# Mutating a helical minibinder against a Pedobacter protein

The target is an ABC transporter substrate-binding protein from Pedobacter, possibly a single domain of it: MPSLSELINAENNAELREELLERLAIVEHKIKFMDKVPVCFLDTLGQPHIELSSFAELGGAVLTTSPLEAVYIIFHEQGRQLGDLMRTAPVLMSEEWPAVKFNRVCLLADDYKTNKALEGVSLVEDIAEMIHPGHFIFGYEGDKWIRFTV

The starting design is a 67-residue minibinder: MKADFTKQELALVLAFAKLYLDDPEEFIEEIAEIYNKEFADLESDERWEKLFEASQELVKKIKERKQ

Predicted starting complex, target first:
């Protein structure tokens, strides 16, 4: 599977390619002096997955498959939208998880075509915003993802 | 708040309001009434599913009123 870098470099539109490289550079520049954030992705059965690892890592995450080790938990499942996640994710949350205790839980719609460079960059940006509150605003909170607060 | 929502149920209600509505007060008042009348004595799993379905439907109705 091609990396996001490979997808961007294969983009025929030079203006779009330059924009996408610049957007990634902005994210990288802001997070390079910040600690990596342990993140666990969970599906609607509460099982960890690493499907979005390359995007999350570019956004400043280090992945864990243990929700007990995670600073942020992001609920995501292929084919699921925010309504689906709202129905199932809260039932799966455990008060033992630090992310739940400190309201660091996000729901992320499967609304990114990650085989497209533009949407892959947008996913990196949105994950960076999720796990770095107050450092980024890309405008898709409330649309493609939400912070779920108890 | 008129209803004795659990913490998770209240979080669900507030998430619906935040995600789909500009003004949550009408939704919160009406969903609490529905909860008290129809769901409050149900087992927690059934109550969750009913609350989700009712919240989804009420958001739709409120949006239709404001057109």

The binder's first and third helices face a target helix bearing M86, R87, P90 and V91. The first also lies along the target's stretch from E141 to V150.

All structures and binding effects here are computed, and none is measured. Each variant is compared with its parent, the best design so far. Mutations are always in the binder.

## 1. F52M+E53Y

F52 rests on the target's M86 and R87, and E53 forms a salt bridge with R87. Compared with the parent, the variant shows a large loss of predicted affinity. No reliable pose emerges. Removing both an aromatic ring and a charge partner may leave R87 poorly matched.

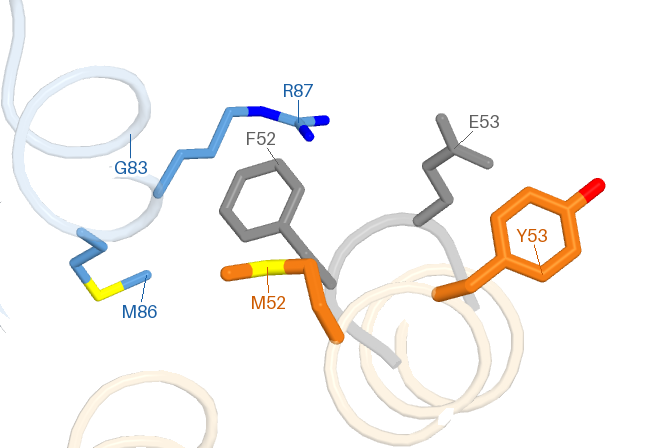
F52M+E53Y near G83, M86 and R87, with old side chains gray, new ones orange and target residues blue. Only one of the repeated predictions is pictured each time, with dashes for its possible hydrogen bonds; only those that persist from model to model count as bonds in the text.

## 2. Q8I+W48L

Q8 hydrogen-bonds to the target's P90 backbone. W48 bonds to the R87 backbone and covers P90 and V91. Predicted binding improves greatly, making this the new parent.

I8 packs against P90 and M93, while L48 still covers P90 and V91. The binder's K7 gains hydrogen bonds to the target's N103 and the V100 and K101 backbone. Aliphatic side chains seem to suit this greasy patch, though neither mutation can be credited alone.

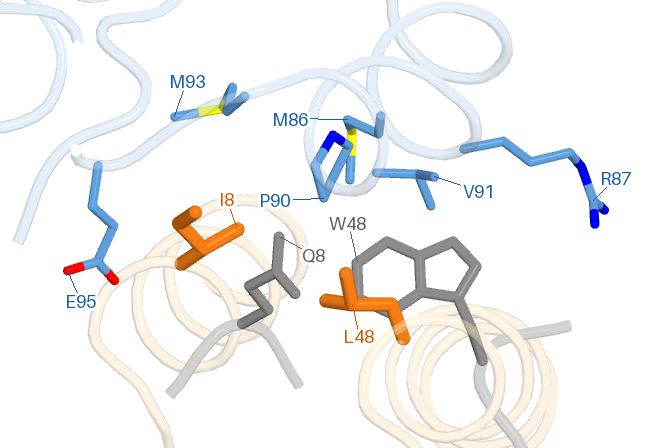
Q8I+W48L near the target's P90, V91 and M93.

## 3. K7I+A15S

K7 makes those new bonds and touches V150, while A15 sits against the target's M86 and F148. The variant's affinity probably sinks far below the parent's. S15 keeps alanine's contacts, but I7 retains only V150. Isoleucine's side chain cannot hydrogen-bond, a likely cost.

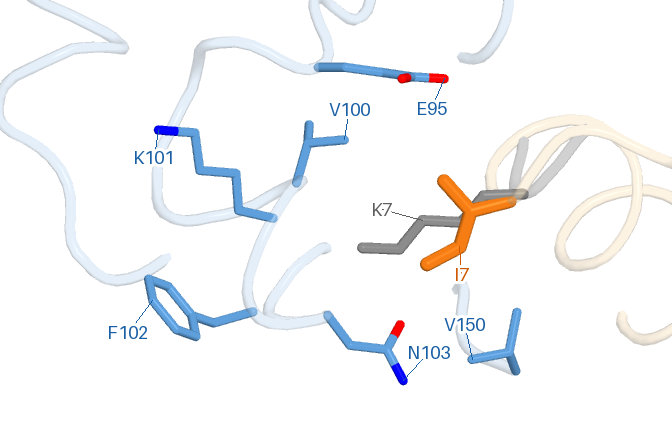
K7I near the target's V100, K101, N103 and V150.

## 4. A15M+K18H

A15 touches M86 and F148, and K18 forms a salt bridge with the target's E141. Relative to the parent, computed affinity falls sharply. M15 extends to L107 and I146, but H18 has no lasting contact. The lost charge pair may outweigh the added packing.

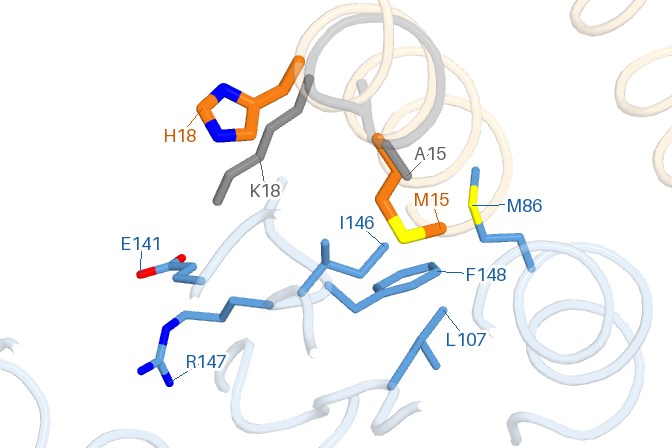
A15M+K18H near the target's M86, L107, E141 and I146.

## 5. F16Y+K18R

F16 leans on the target's M86, and K18 pairs with E141. Modelled binding worsens greatly. Y16 keeps M86, while R18 leaves E141 and merely grazes R147. Positive charge alone apparently does not preserve the bridge.

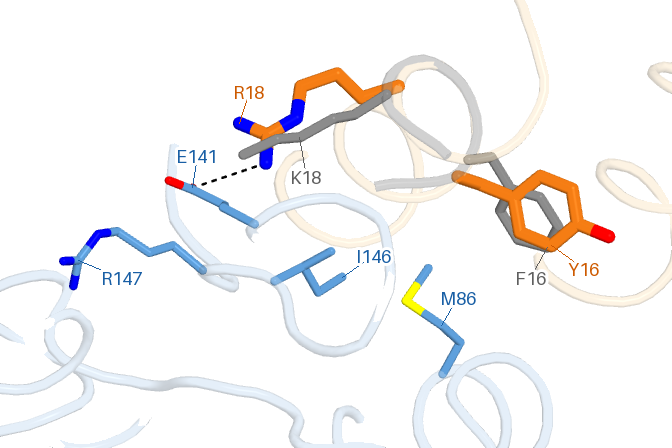
F16Y+K18R near the target's M86, E141 and R147.

## 6. K7I+Y20R

K7 bonds to the target's V100, K101 and N103, while Y20 only brushes G83 and M86. Predicted affinity drops far below the parent's. The binder docks differently, with I7 disengaged and R20 bonding to V100 and N103. Arginine seems to take over lysine's site at the expense of the original fit.

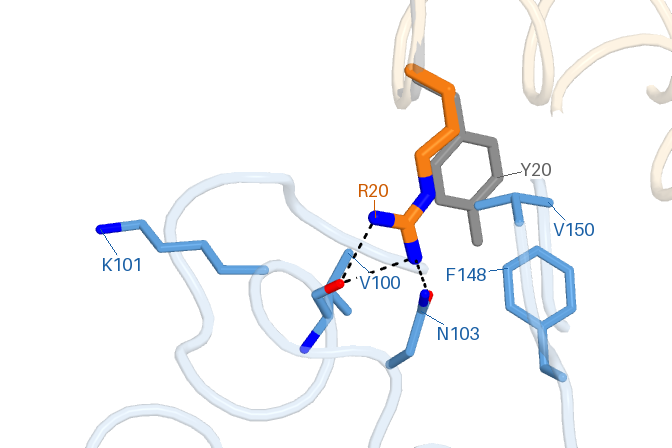
Y20R near the target's V100 and N103, with the old binder laid onto the new pose.

## 7. A11Y+Y20W

A11 sits against the target's F148 and T149, and Y20 skims G83 and M86. Against the parent, this binder shows a large predicted loss of affinity. It has no trustworthy pose, perhaps because tyrosine cannot fit in alanine's space.

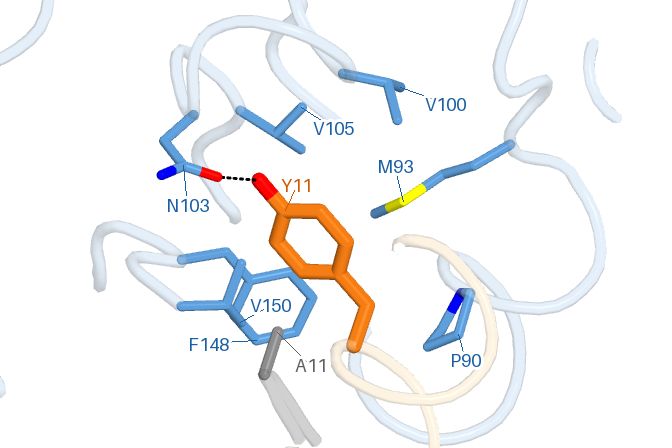
A11Y near the target's V100, F148 and V150.

## 8. A15T+S44R

A15 touches the target's M86 and F148, while S44 has no stable partner. Predicted binding improves, and both mutations are carried forward.

T15 adds contact with I146. R44 hydrogen-bonds to the backbone of P90, V91 and M93, where the target helix ends. Helix ends expose carbonyl oxygens that suit arginine's long, positive side chain, so both changes plausibly help.

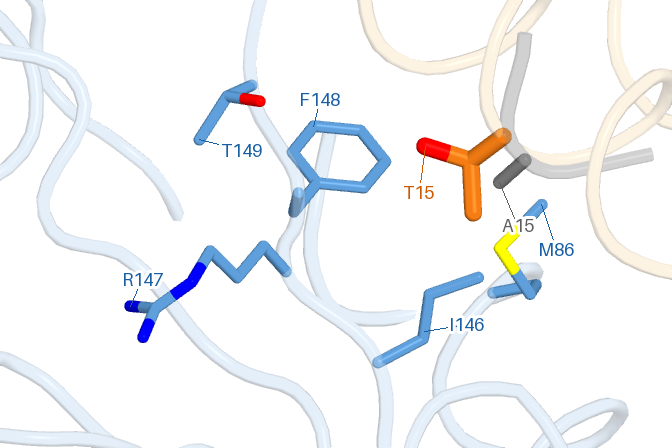
A15T near the target's M86, I146 and F148.

## 9. K7Y+F52W

K7 now touches the target's K101 and bonds to N103, while F52 covers M86 and R87. Affinity probably stays level with the parent, which is retained. Y7 keeps the N103 bond and packs against V100 and V150, and W52 covers the same residues as before. Both seem to preserve the useful chemistry.

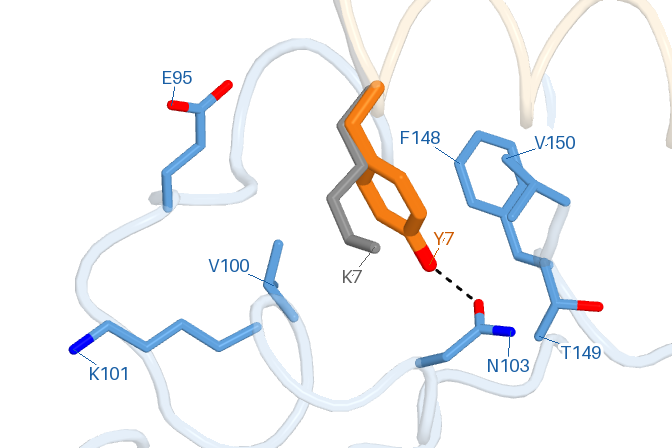
K7Y near the target's V100, N103 and V150.

## 10. K18A+R44M

K18 pairs with the target's E141 and touches I146, while R44 caps the helix end. Compared with the parent, computed affinity falls steeply. A18 hardly reaches I146, and M44 finds no regular partner. Losing both polar anchors likely explains the drop.

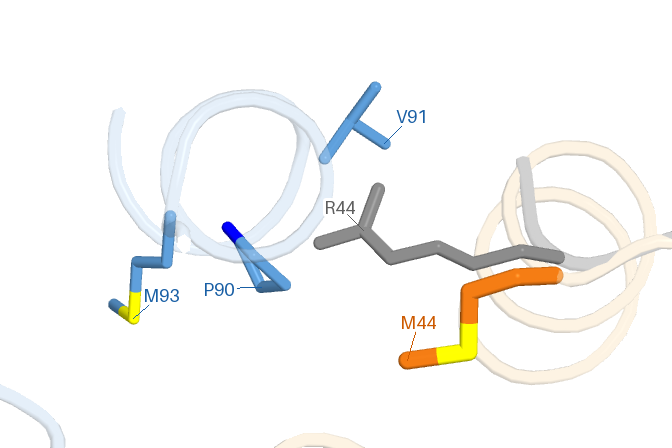
R44M near the target's P90, V91 and M93.

## 11. K7R+F16I

K7 contacts the target's K101 and N103, and F16 contacts M86. Predicted binding holds, so the parent stays. R7 keeps the N103 bond, adding backbone bonds and a salt bridge with E95, while I16 still meets M86. The contacts do not explain why the additions bring no gain.

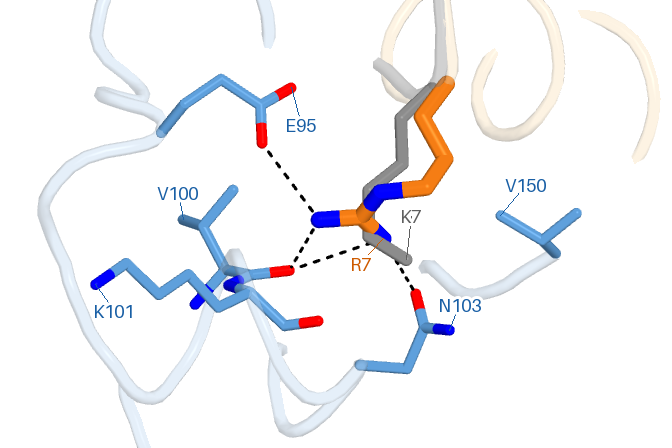
K7R near the target's E95, V100, K101 and N103.

## 12. K18Y+F52D

K18 bridges to the target's E141, and F52 covers M86 and R87. Affinity probably sinks far below the parent's. No dependable pose is found. Tyrosine cannot form the salt bridge, and aspartate is likely a poor neighbor for nonpolar M86.

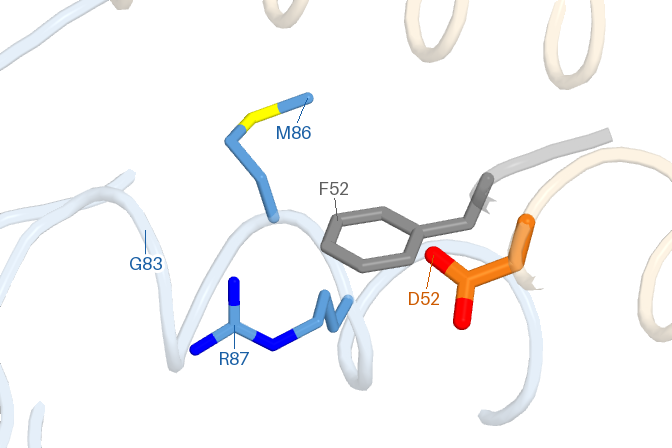
F52D near the target's G83, M86 and R87.

## 13. K18N+D45V

K18 engages the target's E141 and I146, and D45 touches V91. Relative to the parent, the variant loses predicted affinity. V45 still meets V91, but the short, neutral N18 makes no consistent contact, again implicating the salt bridge.

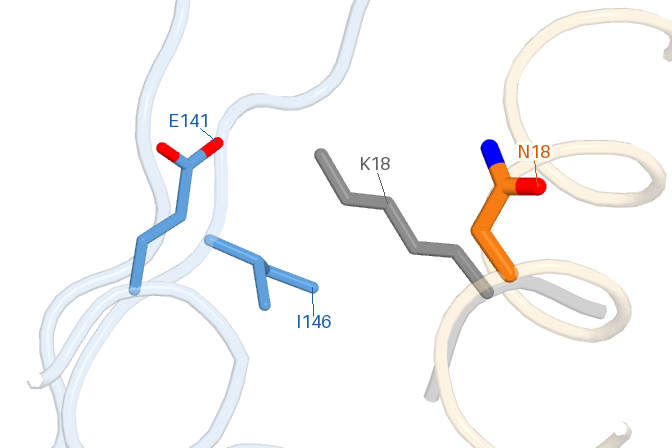
K18N near the target's E141 and I146.

## 14. F16W+R44I

F16 lies on the target's M86, and R44 bonds to the helix end. Modelled binding worsens greatly. W16 keeps M86, while I44 disengages. The missing backbone bonds are a likely cause, though tryptophan's bulk may contribute.

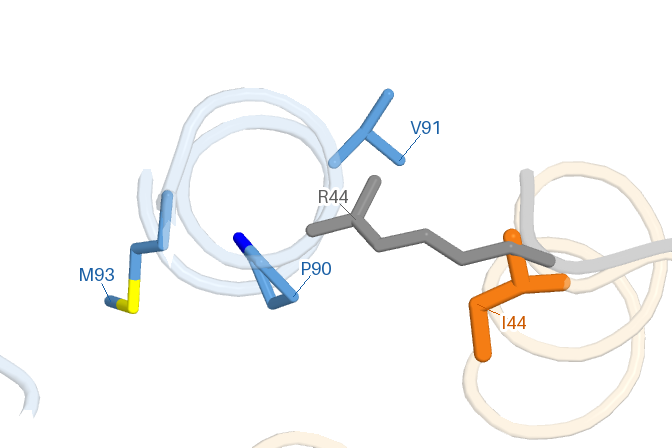
R44I near the target's P90, V91 and M93.

## 15. L10F+L48Y

L10 touches the target's V150, and L48 covers P90 and V91. Affinity probably falls below the parent's. Y48 keeps leucine's contacts, but F10 loses V150 and the binder's K7 loses N103. The larger rings may shift the first helix.

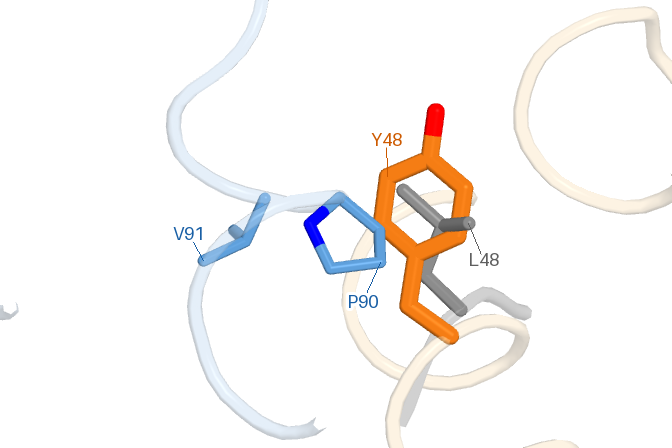
L48Y near the target's P90 and V91.

## 16. A11V+Y20L

A11 meets the target's F148 and T149, while Y20 just grazes G83. Against the parent, predicted affinity is much lower. The pose is uncertain. Even valine may crowd position 11, although both such failures also changed Y20.

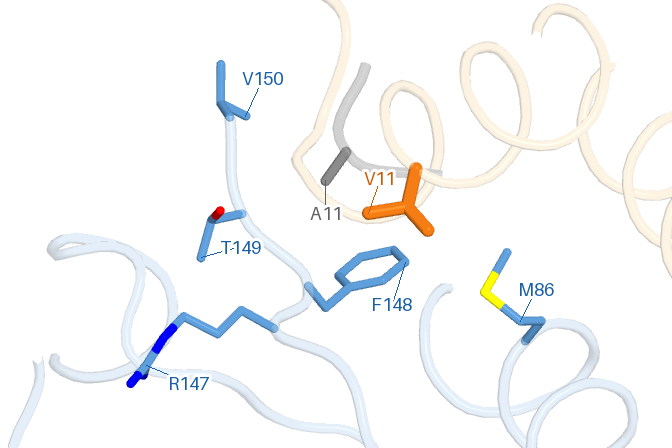
A11V near the target's F148 and T149, with the variant laid onto the earlier design's pose.

## 17. L12V+R44S

L12 nestles among the target's M86, P90 and F148, and R44 caps the helix. Computed binding worsens sharply. V12 reaches only P90, and S44 makes no sustained contact. Both side chains appear too short.

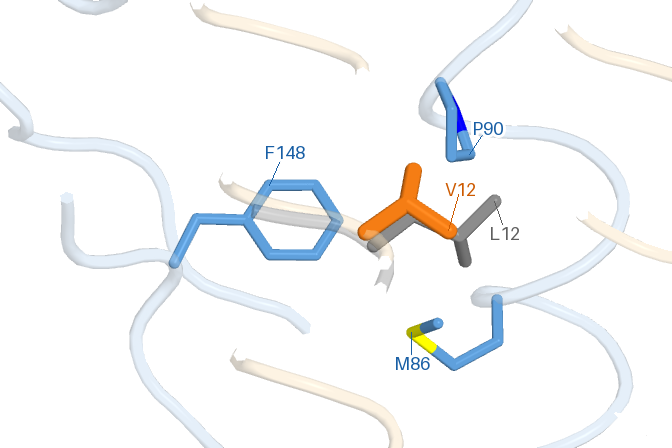
L12V near the target's M86, P90 and F148.

## 18. A11K+T15L

A11 touches the target's F148 and T149, and T15 touches M86, I146 and F148. Affinity probably drops below the parent's. L15 keeps threonine's contacts. K11 bonds to V100 and N103, while the binder's K7 loses N103, suggesting that one lysine simply displaces the other.

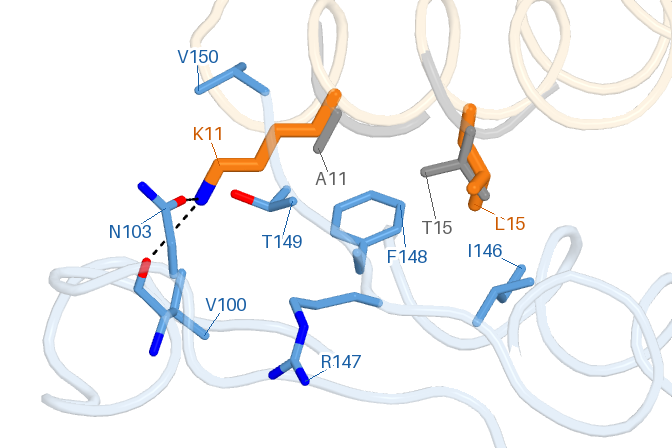
A11K+T15L near the target's V100, N103, I146 and F148.

## 19. F16L+E49R

F16 rests on the target's M86, and E49 only skims V91. Compared with the parent, predicted affinity is essentially unchanged, and the parent stays. L16 keeps M86 and R49 remains peripheral, so position 16 apparently needs no ring.

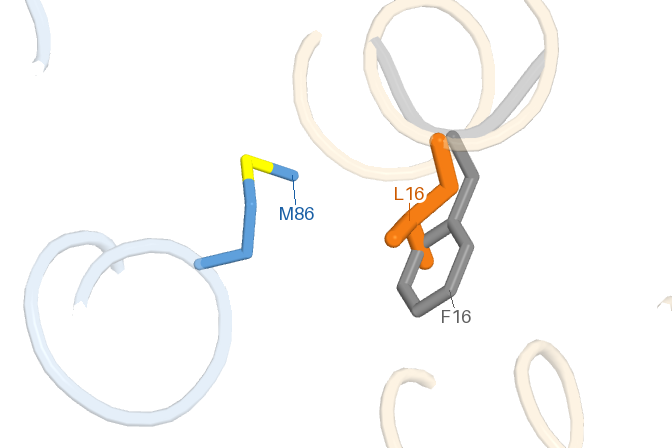
F16L beside the target's M86.

## What this target wants

The best design is variant 8, carrying Q8I+A15T+S44R+W48L, with a confidently modelled interface and far better predicted binding than the start: MKADFTKIELALVLTFAKLYLDDPEEFIEEIAEIYNKEFADLERDERLEKLFEASQELVKKIKERKQ

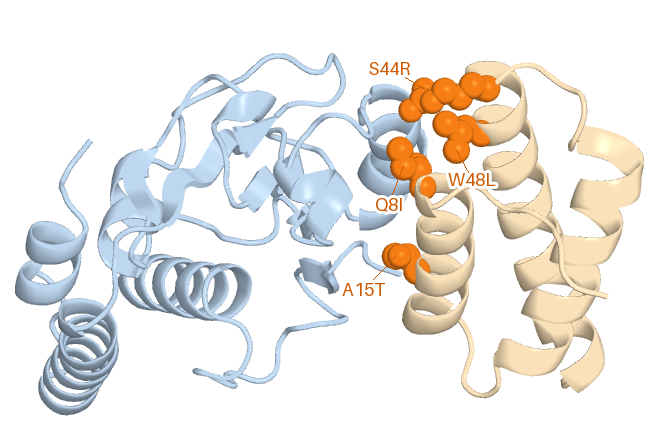
The final complex, with the target pale blue, the binder pale orange and side chains that differ from the start as orange spheres.

Every variant changed two positions, so preferences at any one are inferred. The predictions favor a nonpolar core over the target's M86, P90, V91 and F148, built from the binder's I8, L12, L19 and L48, with L10 against V150. They favor alanine at 11 and a compact threonine at 15. Position 16 accepts phenylalanine, leucine or isoleucine, and position 52 accepts phenylalanine or tryptophan.

Around that core, they favor polar anchors: K18 for the target's E141, R44 for the carbonyls at the helix end, and lysine, arginine or tyrosine at 7 to bond with N103.

The predictions argue against replacing K18 or R44, putting isoleucine at 7, enlarging A11, shortening L12, using tyrosine or tryptophan at 16, or removing the ring at 52. Extra contacts alone do not guarantee a predicted gain, particularly when an existing anchor is lost.